Engineer: The target is a DUF4911 domain-containing protein from Candidatus Binataceae.

Target sequence: MDMKSNDRHDDPAASASAGPAIKSVLFWIEPRKMTLFKAIIESYDNLATLRTEDPIHHRLRLYYGIESEADVMDLLDRIAAEFLLRRLE

Starting antibody Fv, numbered sequentially along each chain: VH: QVQLVQSGSEVKKPGASVKVSCKASGYNITRKGISWVRQAPGQGLEWMGWISFSDGETKYGNNLQGRVTVTTDTSTATAYMEVRSLTSDDTAVYYCARANSRFSPSHIDVWGQGTLVTVSS VL: DVVMTQSPLSLPVTLGQPASISCRSSQSLVRSISSTSLNWFQQRPGQSPRRLIYKVSNRDSGVPDRFSGSGSGTTFTLKISRVEAEDVGIYYCMQGVNGTVTFGQGTKVEIK

Predicted starting complex, target first:
Amino acid sequence: MDMKSNDRHDDPAASASAGPAIKSVLFWIEPRKMTLFKAIIESYDNLATLRTEDPIHHRLRLYYGIESEADVMDLLDRIAAEFLLRRLE
Amino acid sequence: QVQLVQSGSEVKKPGASVKVSCKASGYNITRKGISWVRQAPGQGLEWMGWISFSDGETKYGNNLQGRVTVTTDTSTATAYMEVRSLTSDDTAVYYCARANSRFSPSHIDVWGQGTLVTVSS
Amino acid sequence: DVVMTQSPLSLPVTLGQPASISCRSSQSLVRSISSTSLNWFQQRPGQSPRRLIYKVSNRDSGVPDRFSGSGSGTTFTLKISRVEAEDVGIYYCMQGVNGTVTFGQGTKVEIK
Repeated sequence: MDMKSNDRHDDPAASASAGPAIKSVLFWIEPRKMTLFKAIIESYDNLATLRTEDPIHHRLRLYYGIESEADVMDLLDRIAAEFLLRRLE
Repeated sequence: QVQLVQSGSEVKKPGASVKVSCKASGYNITRKGISWVRQAPGQGLEWMGWISFSDGETKYGNNLQGRVTVTTDTSTATAYMEVRSLTSDDTAVYYCARANSRFSPSHIDVWGQGTLVTVSS
Repeated sequence: DVVMTQSPLSLPVTLGQPASISCRSSQSLVRSISSTSLNWFQQRPGQSPRRLIYKVSNRDSGVPDRFSGSGSGTTFTLKISRVEAEDVGIYYCMQGVNGTVTFGQGTKVEIK
């Protein structure tokens, strides 16, 4: 999936100027955990949108509205050890 | 505005139970939770437990020995806290407070007005 | 359980003078992904607690800029640069690492 083509139509900067602020977090993930991680993120309604930032280096970006920041950070902290997440920004 | 309104004060005898309600308004509750905190007369704050409106997940403090149950009714935007087998040591003001995350009790930001529960023989 | 220890427990202060309250945790509050969630609350006499500071140093809406928070790891501080009469009350630190919540014992701030 090309992250730039479809997943970037809702530019966070454009959303901030016209509506609620959108934030993102960049992280590395153990490649063998990626499918399960995606399934977990997608199991939550209205939490965040996951995009592959760099498939070669296994970098993922999670986009979320500012009102969901606590939820996103709490979930990531809860599962970080199991999924070997490393925050990169 | 975000508001939490609690049920009125109660007087109970030792061995009874009490159930305090907390009605939330002014925000979307479906992605948030409620923590319960009590304060005995002249004492500090003691966290009792938490429940998520999102999925009903609960967590409890260690000092209550399984006597506390927290529940929700999403259709009425109301959380409940029940303490069973009351003793005089349970005399306190009981607060509900919004936990501004569906996954954790730790983002307490808005508090209810408090409910005094007096336990006396 | 993470134990939160406040110092001092009683803090008489002259109006217009600074006040400083310390909070120490029994273990590090550093989290793997998110910022440290160390909060400060004010409870005025006869009232519910009110959040002052979240994430160590961020003032909540409507909180005067004379309040500031700082610290990291296990040691945190709340400062009031110039105490006013309305600042009388009890101040609590609070942490929520590992999915549980604990409060410090409280610091009672009084004038004089």

Analyst: All structures and binding changes here come from computational prediction and scoring, with nothing measured at the bench.

Engineer: What does light-chain I33F do?

Analyst: Predicted binding is improved, and this mutant becomes the baseline. In CDR-L1, light-chain Ile33 lies against the target's Leu76, Asp77, Ala80 and Arg87. Phenylalanine keeps the backbone hydrogen bonds to Asp77 and Arg87 and gives up Ala80, but reaches the target's Val25, Phe27, Met73 and Leu85. The larger ring probably fills this hydrophobic patch between helix and strand more completely.

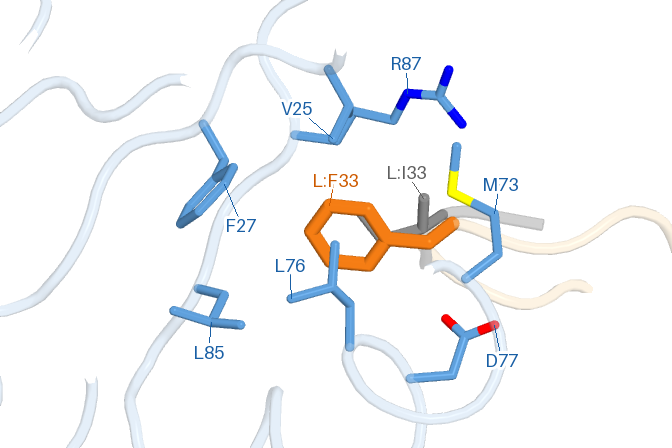
Light-chain I33F near target Val25, Phe27, Met73 and Leu85, with the old binder laid onto the new pose, the old side chain gray, the new one orange and target residues blue. Here and below, any dashes link polar atoms that lie close in one sampled model; the description keeps to bonds found in a majority of the models.

Engineer: How about heavy-chain R31N with light-chain S35G?

Analyst: The modelled interaction gets stronger, so both replacements join the baseline. Heavy-chain Arg31 in CDR-H1 hydrogen-bonds to the backbone of the target's Asp45 and Asn46, whereas asparagine only grazes Asp71. Light-chain position 35 has no stable contact either way. The pose shifts, but the contacts don't explain the gain, and neither replacement can be credited alone.

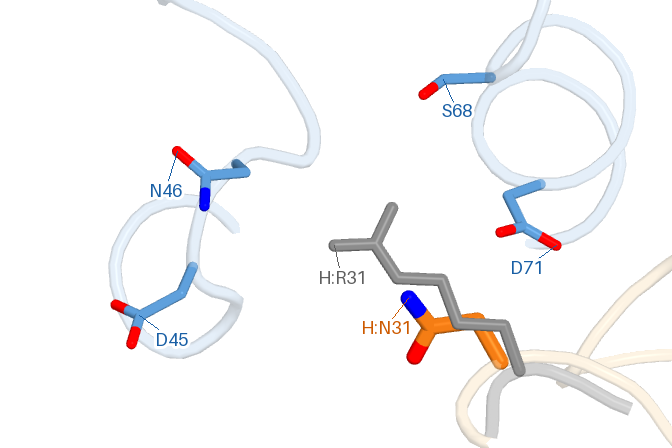
Heavy-chain R31N with target Asp45, Asn46, Ser68 and Asp71.

Engineer: And heavy-chain E57R/R102F?

Analyst: That mutant is far inferior by the score. Heavy-chain Glu57 in CDR-H2 forms a salt bridge with the target's Arg78, and heavy-chain Arg102 in CDR-H3 forms one with Asp71. Both vanish and the antibody binds in another pose, with the new arginine beside the target's like-charged Arg87 and the phenylalanine on Ala80 and Leu85. Losing the complementary charges is a plausible cause.

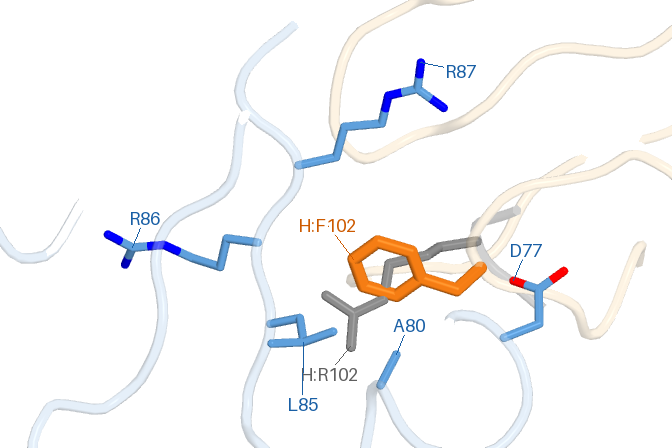
Heavy-chain R102F with target Asp77, Ala80, Leu85 and Arg87, the old binder laid onto the new pose.

Engineer: What happens with heavy-chain F103P?

Analyst: Predicted binding is sharply reduced. Heavy-chain Phe103 in CDR-H3 nestles among the target's Tyr44, Asp71, Asp74, Leu75 and Arg78, with a backbone hydrogen bond to Arg78. Proline touches only Asp74 and Arg78, and neighbouring loop residues lose contacts too. The missing ring likely matters, and proline may also distort the loop.

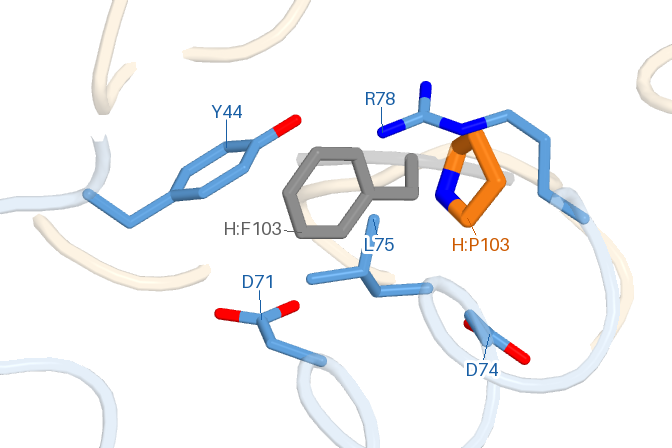
Heavy-chain F103P with target Tyr44, Asp71, Asp74, Leu75 and Arg78.

Engineer: How does heavy-chain N31E/R102H fare?

Analyst: The modelled interaction gets much weaker. Heavy-chain Glu31 makes no lasting contact, where asparagine made little. Heavy-chain His102 loses arginine's hold on the target's Asp71 and, in a different pose, bonds through its backbone to Asp77. Being shorter and mostly neutral, histidine may be a poor partner for Asp71, though the added glutamate could contribute as well.

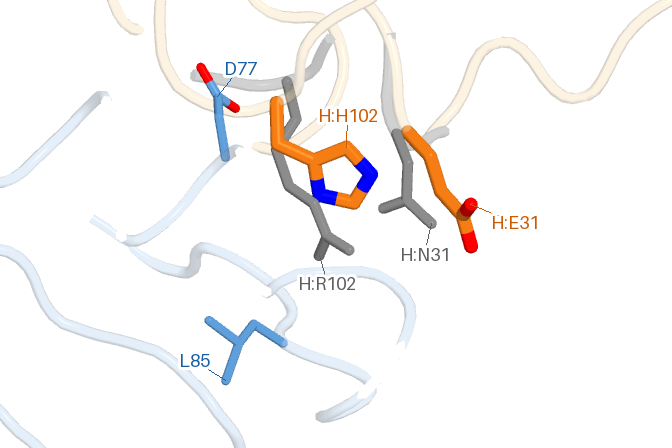
Heavy-chain N31E/R102H with target Asp77 and Leu85, the old binder laid onto the new pose.

Engineer: What about heavy-chain S101T/R102L?

Analyst: By the score it is far inferior. Heavy-chain Ser101 in CDR-H3 hydrogen-bonds to the target's Asp71 and Asp74. The mutant docks differently, with the threonine on Asp77 and the leucine against Leu85 and Arg87. Every mutant so far that lacks heavy-chain Arg102 changes pose, suggesting that it helps locate the loop, although each carries a second replacement.

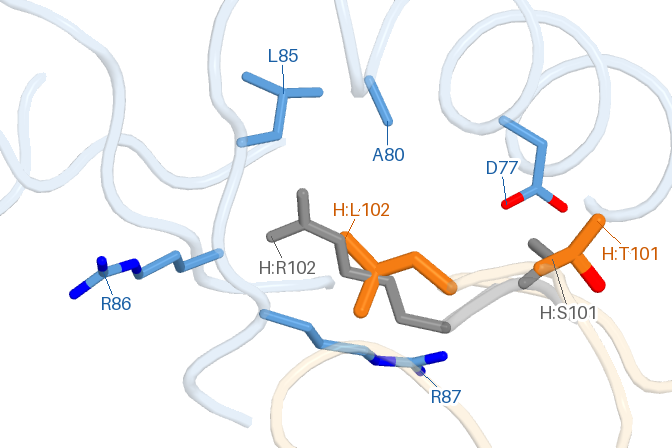
Heavy-chain S101T/R102L with target Asp77, Leu85 and Arg87, the old binder laid onto the new pose.

Engineer: Take heavy-chain F103D with light-chain S32W.

Analyst: Predicted binding is reduced. Heavy-chain Asp103 trades the ring's broad packing for a salt bridge with the target's Arg78, while heavy-chain Glu57 loses its own bridge to that residue. Light-chain Trp32 in CDR-L1 merely keeps serine's backbone hydrogen bond to the target's Asp77. An exchanged salt bridge seems not to repay the lost packing, but the tryptophan's share is unknown.

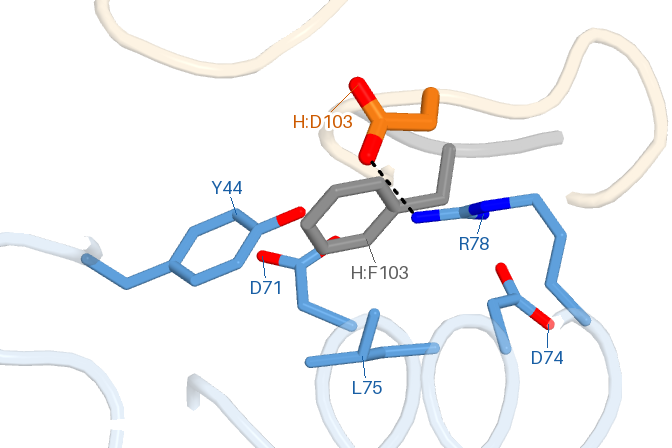
Heavy-chain F103D with target Tyr44, Asp71, Leu75 and Arg78.

Engineer: What does heavy-chain S52N give?

Analyst: Predicted binding is essentially unchanged, and the baseline stays. Neither serine nor asparagine at this CDR-H2 position engages the target consistently, even though the pose moves.

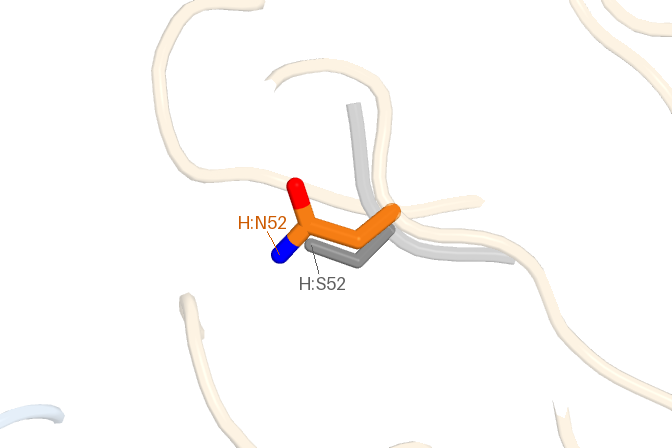
Heavy-chain S52N, with no target residue near enough to draw.

Engineer: And heavy-chain N100E?

Analyst: It is about level by the score, so it isn't kept. Heavy-chain Asn100 in CDR-H3 only brushes the target's Ala70, and glutamate only brushes Asp71. The position is probably too peripheral for the charge to matter.

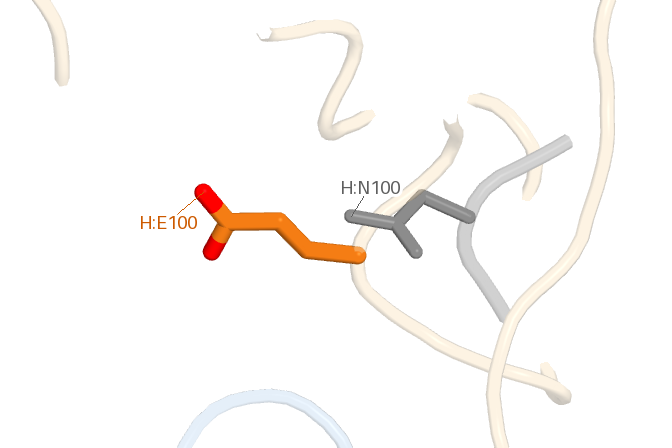
Heavy-chain N100E, with no target residue within drawing range.

Engineer: How about heavy-chain S101M with light-chain F33L?

Analyst: The modelled interaction gets far weaker. Heavy-chain Met101 rests on the target's Ala70 and Asp74 but cannot make serine's hydrogen bonds. Light-chain Leu33 no longer reaches the target's Val25, Phe27 or Leu85, and loses the backbone bond to Arg87. The heavy-chain Glu57 salt bridge also goes. Both loops give something up, so either replacement could be responsible.

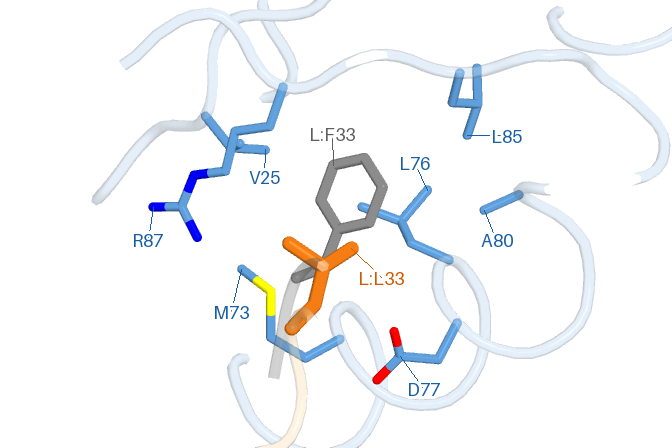
Light-chain F33L with target Val25, Met73, Leu76, Leu85 and Arg87.

Engineer: What about heavy-chain S101T alone?

Analyst: Predicted binding is about the same, and serine stays. Threonine's hydroxyl preserves the hydrogen bond to the target's Asp74, while the one to Asp71 gives way to packing on Ala70. This points to the leucine as the main problem in heavy-chain S101T/R102L.

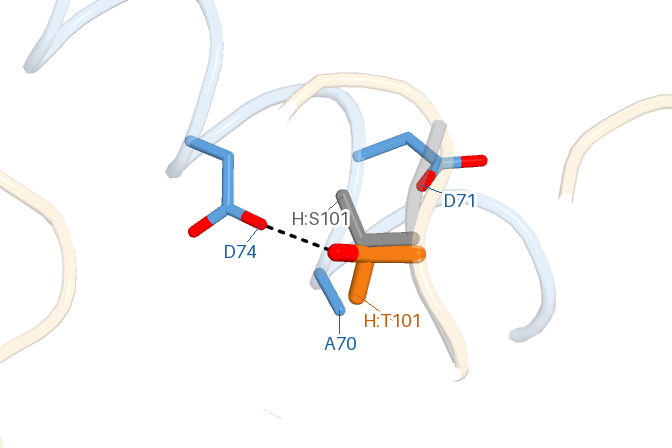
Heavy-chain S101T with target Ala70, Asp71 and Asp74.

Engineer: And heavy-chain S101H?

Analyst: The modelled interaction holds roughly steady, leaving the baseline as it is. Histidine also leans on the target's Ala70 and hydrogen-bonds to Asp74. As the pose shifts, heavy-chain His107 loses its bond to Asp74, while light-chain Ser34 gains bonds to the target's backbone. Size at heavy-chain position 101 seems negotiable when a hydrogen-bond donor remains.

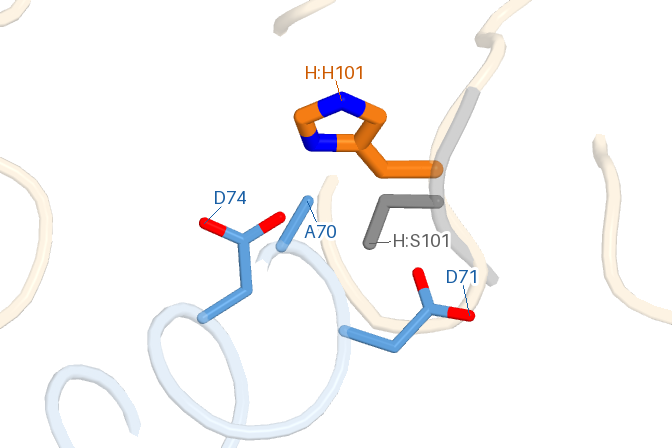
Heavy-chain S101H with target Ala70, Asp71 and Asp74.

Engineer: What comes of heavy-chain F103R with light-chain F33L?

Analyst: Predicted binding is greatly reduced. No reliable pose emerges, so the new contacts can't be read. The mutant removes both phenylalanines that pack against the target, one on Tyr44 and Leu75 and the other on Val25 and Phe27, which may leave too little to anchor the antibody.

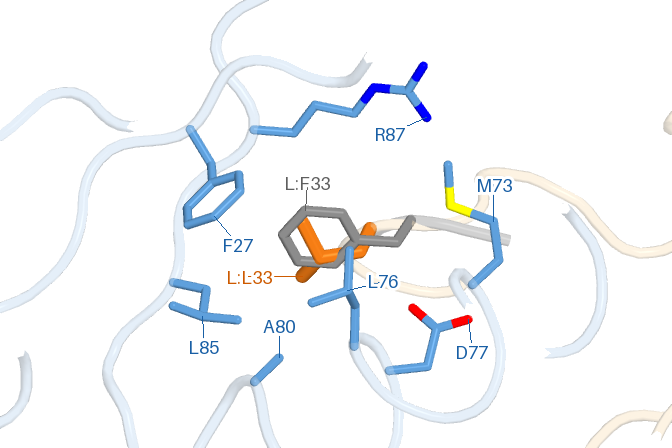
Light-chain F33L with target Phe27, Met73, Leu76 and Leu85.

Engineer: How does heavy-chain H107R with light-chain S32E do?

Analyst: It is superior by the score, and both replacements enter the baseline. Heavy-chain Arg107 in CDR-H3 keeps histidine's packing on the target's Ala70 and Asp74, and turns the Asp74 hydrogen bond into a salt bridge. Light-chain Glu32 retains serine's backbone bond to the target's Asp77, adds packing on Arg86 and Arg87, and hydrogen-bonds to the Arg87 backbone.

Each new charge suits its surroundings, though their contributions can't be separated. The gain comes despite losing the heavy-chain Ser101 bond to the target's Asp71 and the light-chain Arg31 salt bridge to Asp77.

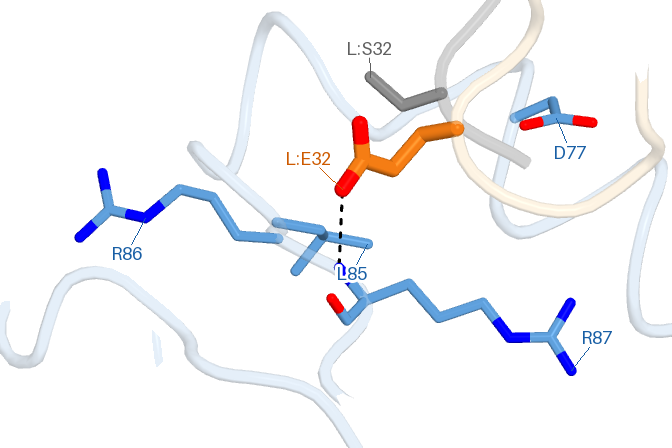
Light-chain S32E with target Asp77, Leu85, Arg86 and Arg87.

Engineer: What about heavy-chain E57Q with light-chain F33Y?

Analyst: The modelled interaction gets weaker. Heavy-chain Gln57 reduces the salt bridge with the target's Arg78 to a hydrogen bond. Light-chain Tyr33 loses the target's Phe27 and Leu85, along with the backbone bond to Arg87. Its hydroxyl may sit poorly in that hydrophobic patch, but the lost charge could matter just as much.

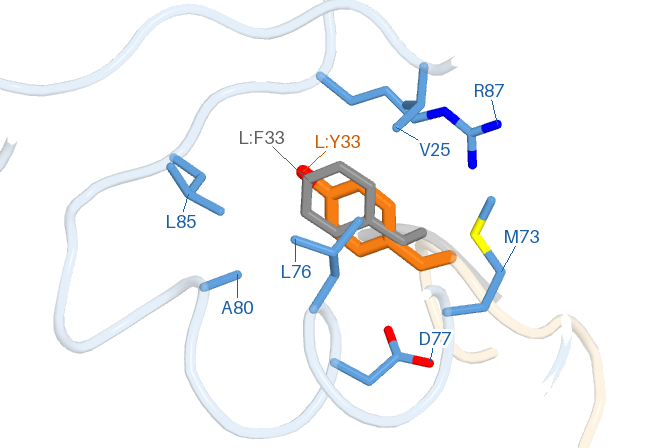
Light-chain F33Y with target Val25, Met73, Leu76, Leu85 and Arg87.

Engineer: And light-chain D60S?

Analyst: The score shows no real difference, so the aspartate remains. This CDR-L2 position makes no persistent contact with the target as either residue.

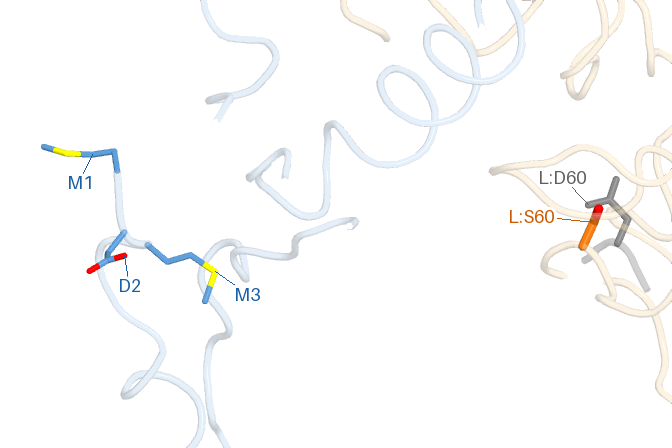
Light-chain D60S with target Met1, Asp2 and Met3.

Engineer: What does light-chain S34N/D60I do?

Analyst: Predicted binding is effectively unchanged, and neither replacement is kept. In CDR-L1, light-chain Asn34 maintains serine's hydrogen bonds to the target's Asp74 and Asp77, adding packing on Met73 and Asp77 and a bond to the Met73 backbone. Light-chain Ile60 stays clear of the target. Heavy-chain Arg107 also picks up the target's Asp10 and Asp11, yet these extra contacts bring no evident benefit.

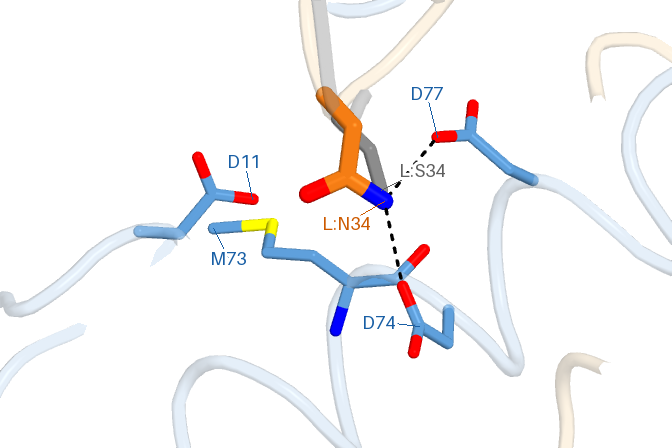
Light-chain S34N with target Asp11, Met73, Asp74 and Asp77.

Engineer: How about heavy-chain N100Q with light-chain D60F?

Analyst: It is on a par with the baseline by the score and isn't adopted. Heavy-chain Gln100 skims the target's His9, Asp10, Asp11, Ala70 and Asp71, where asparagine has no stable contact, and light-chain Phe60 finds no partner. Nearby, heavy-chain Ser101 and Arg102 regain polar contacts with the target's Asp71, but some packing on Tyr44 and Leu47 is lost. These changes may offset each other.

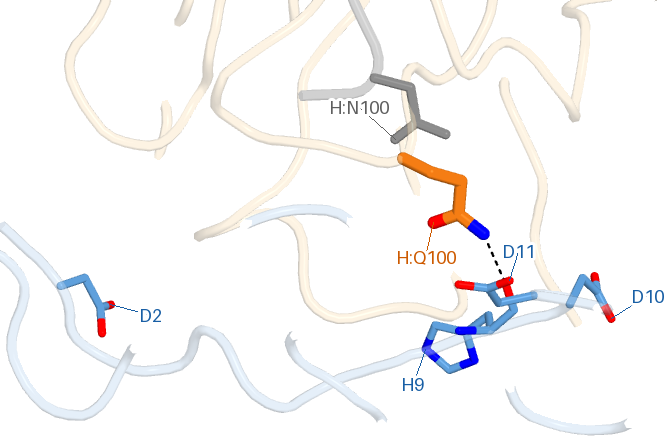
Heavy-chain N100Q with target Asp2, His9, Asp10 and Asp11.

Engineer: Which design comes out best overall?

Analyst: The one with heavy-chain R31N/H107R and light-chain S32E/I33F/S35G. It is far superior to the start by the score, and its interface is predicted with confidence.

Final sequences: VH: QVQLVQSGSEVKKPGASVKVSCKASGYNITNKGISWVRQAPGQGLEWMGWISFSDGETKYGNNLQGRVTVTTDTSTATAYMEVRSLTSDDTAVYYCARANSRFSPSRIDVWGQGTLVTVSS VL: DVVMTQSPLSLPVTLGQPASISCRSSQSLVREFSGTSLNWFQQRPGQSPRRLIYKVSNRDSGVPDRFSGSGSGTTFTLKISRVEAEDVGIYYCMQGVNGTVTFGQGTKVEIK

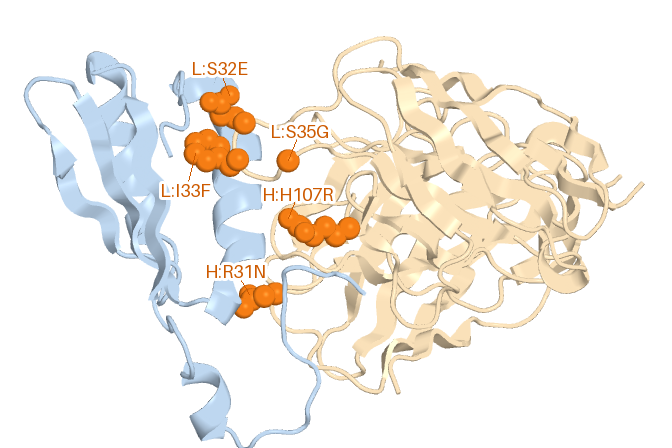
The whole final complex, with the target pale blue, the binder pale orange and side chains that differ from the start as orange spheres.

Engineer: So what does this target want from a binder?

Analyst: The predictions favor two aromatic anchors flanking the target's helix from Ala70 to Ala80. Light-chain Phe33 fills the patch of target Val25, Phe27, Met73, Leu76 and Leu85, while heavy-chain Phe103 covers target Tyr44, Leu47 and Leu75.

Around them, the predictions favor complementary charges and hydrogen bonds. Heavy-chain Arg102 lies against the target's Asp71, although without a salt bridge in the final model, and heavy-chain Arg107 pairs with the target's Asp74. Acidic heavy-chain Glu57 meets the target's Arg78, and light-chain Glu32 sits by the target's Arg86 and Arg87. Heavy-chain position 101 and light-chain position 34 suit hydrogen-bond donors facing the helix's aspartates.

They argue against smaller or more polar residues at either anchor, and against giving up heavy-chain Arg102 or Glu57, though much of that evidence comes from paired replacements. The changes tried at heavy-chain positions 52 and 100 and light-chain position 60, at or beyond the rim of the interface, offer no predicted gain.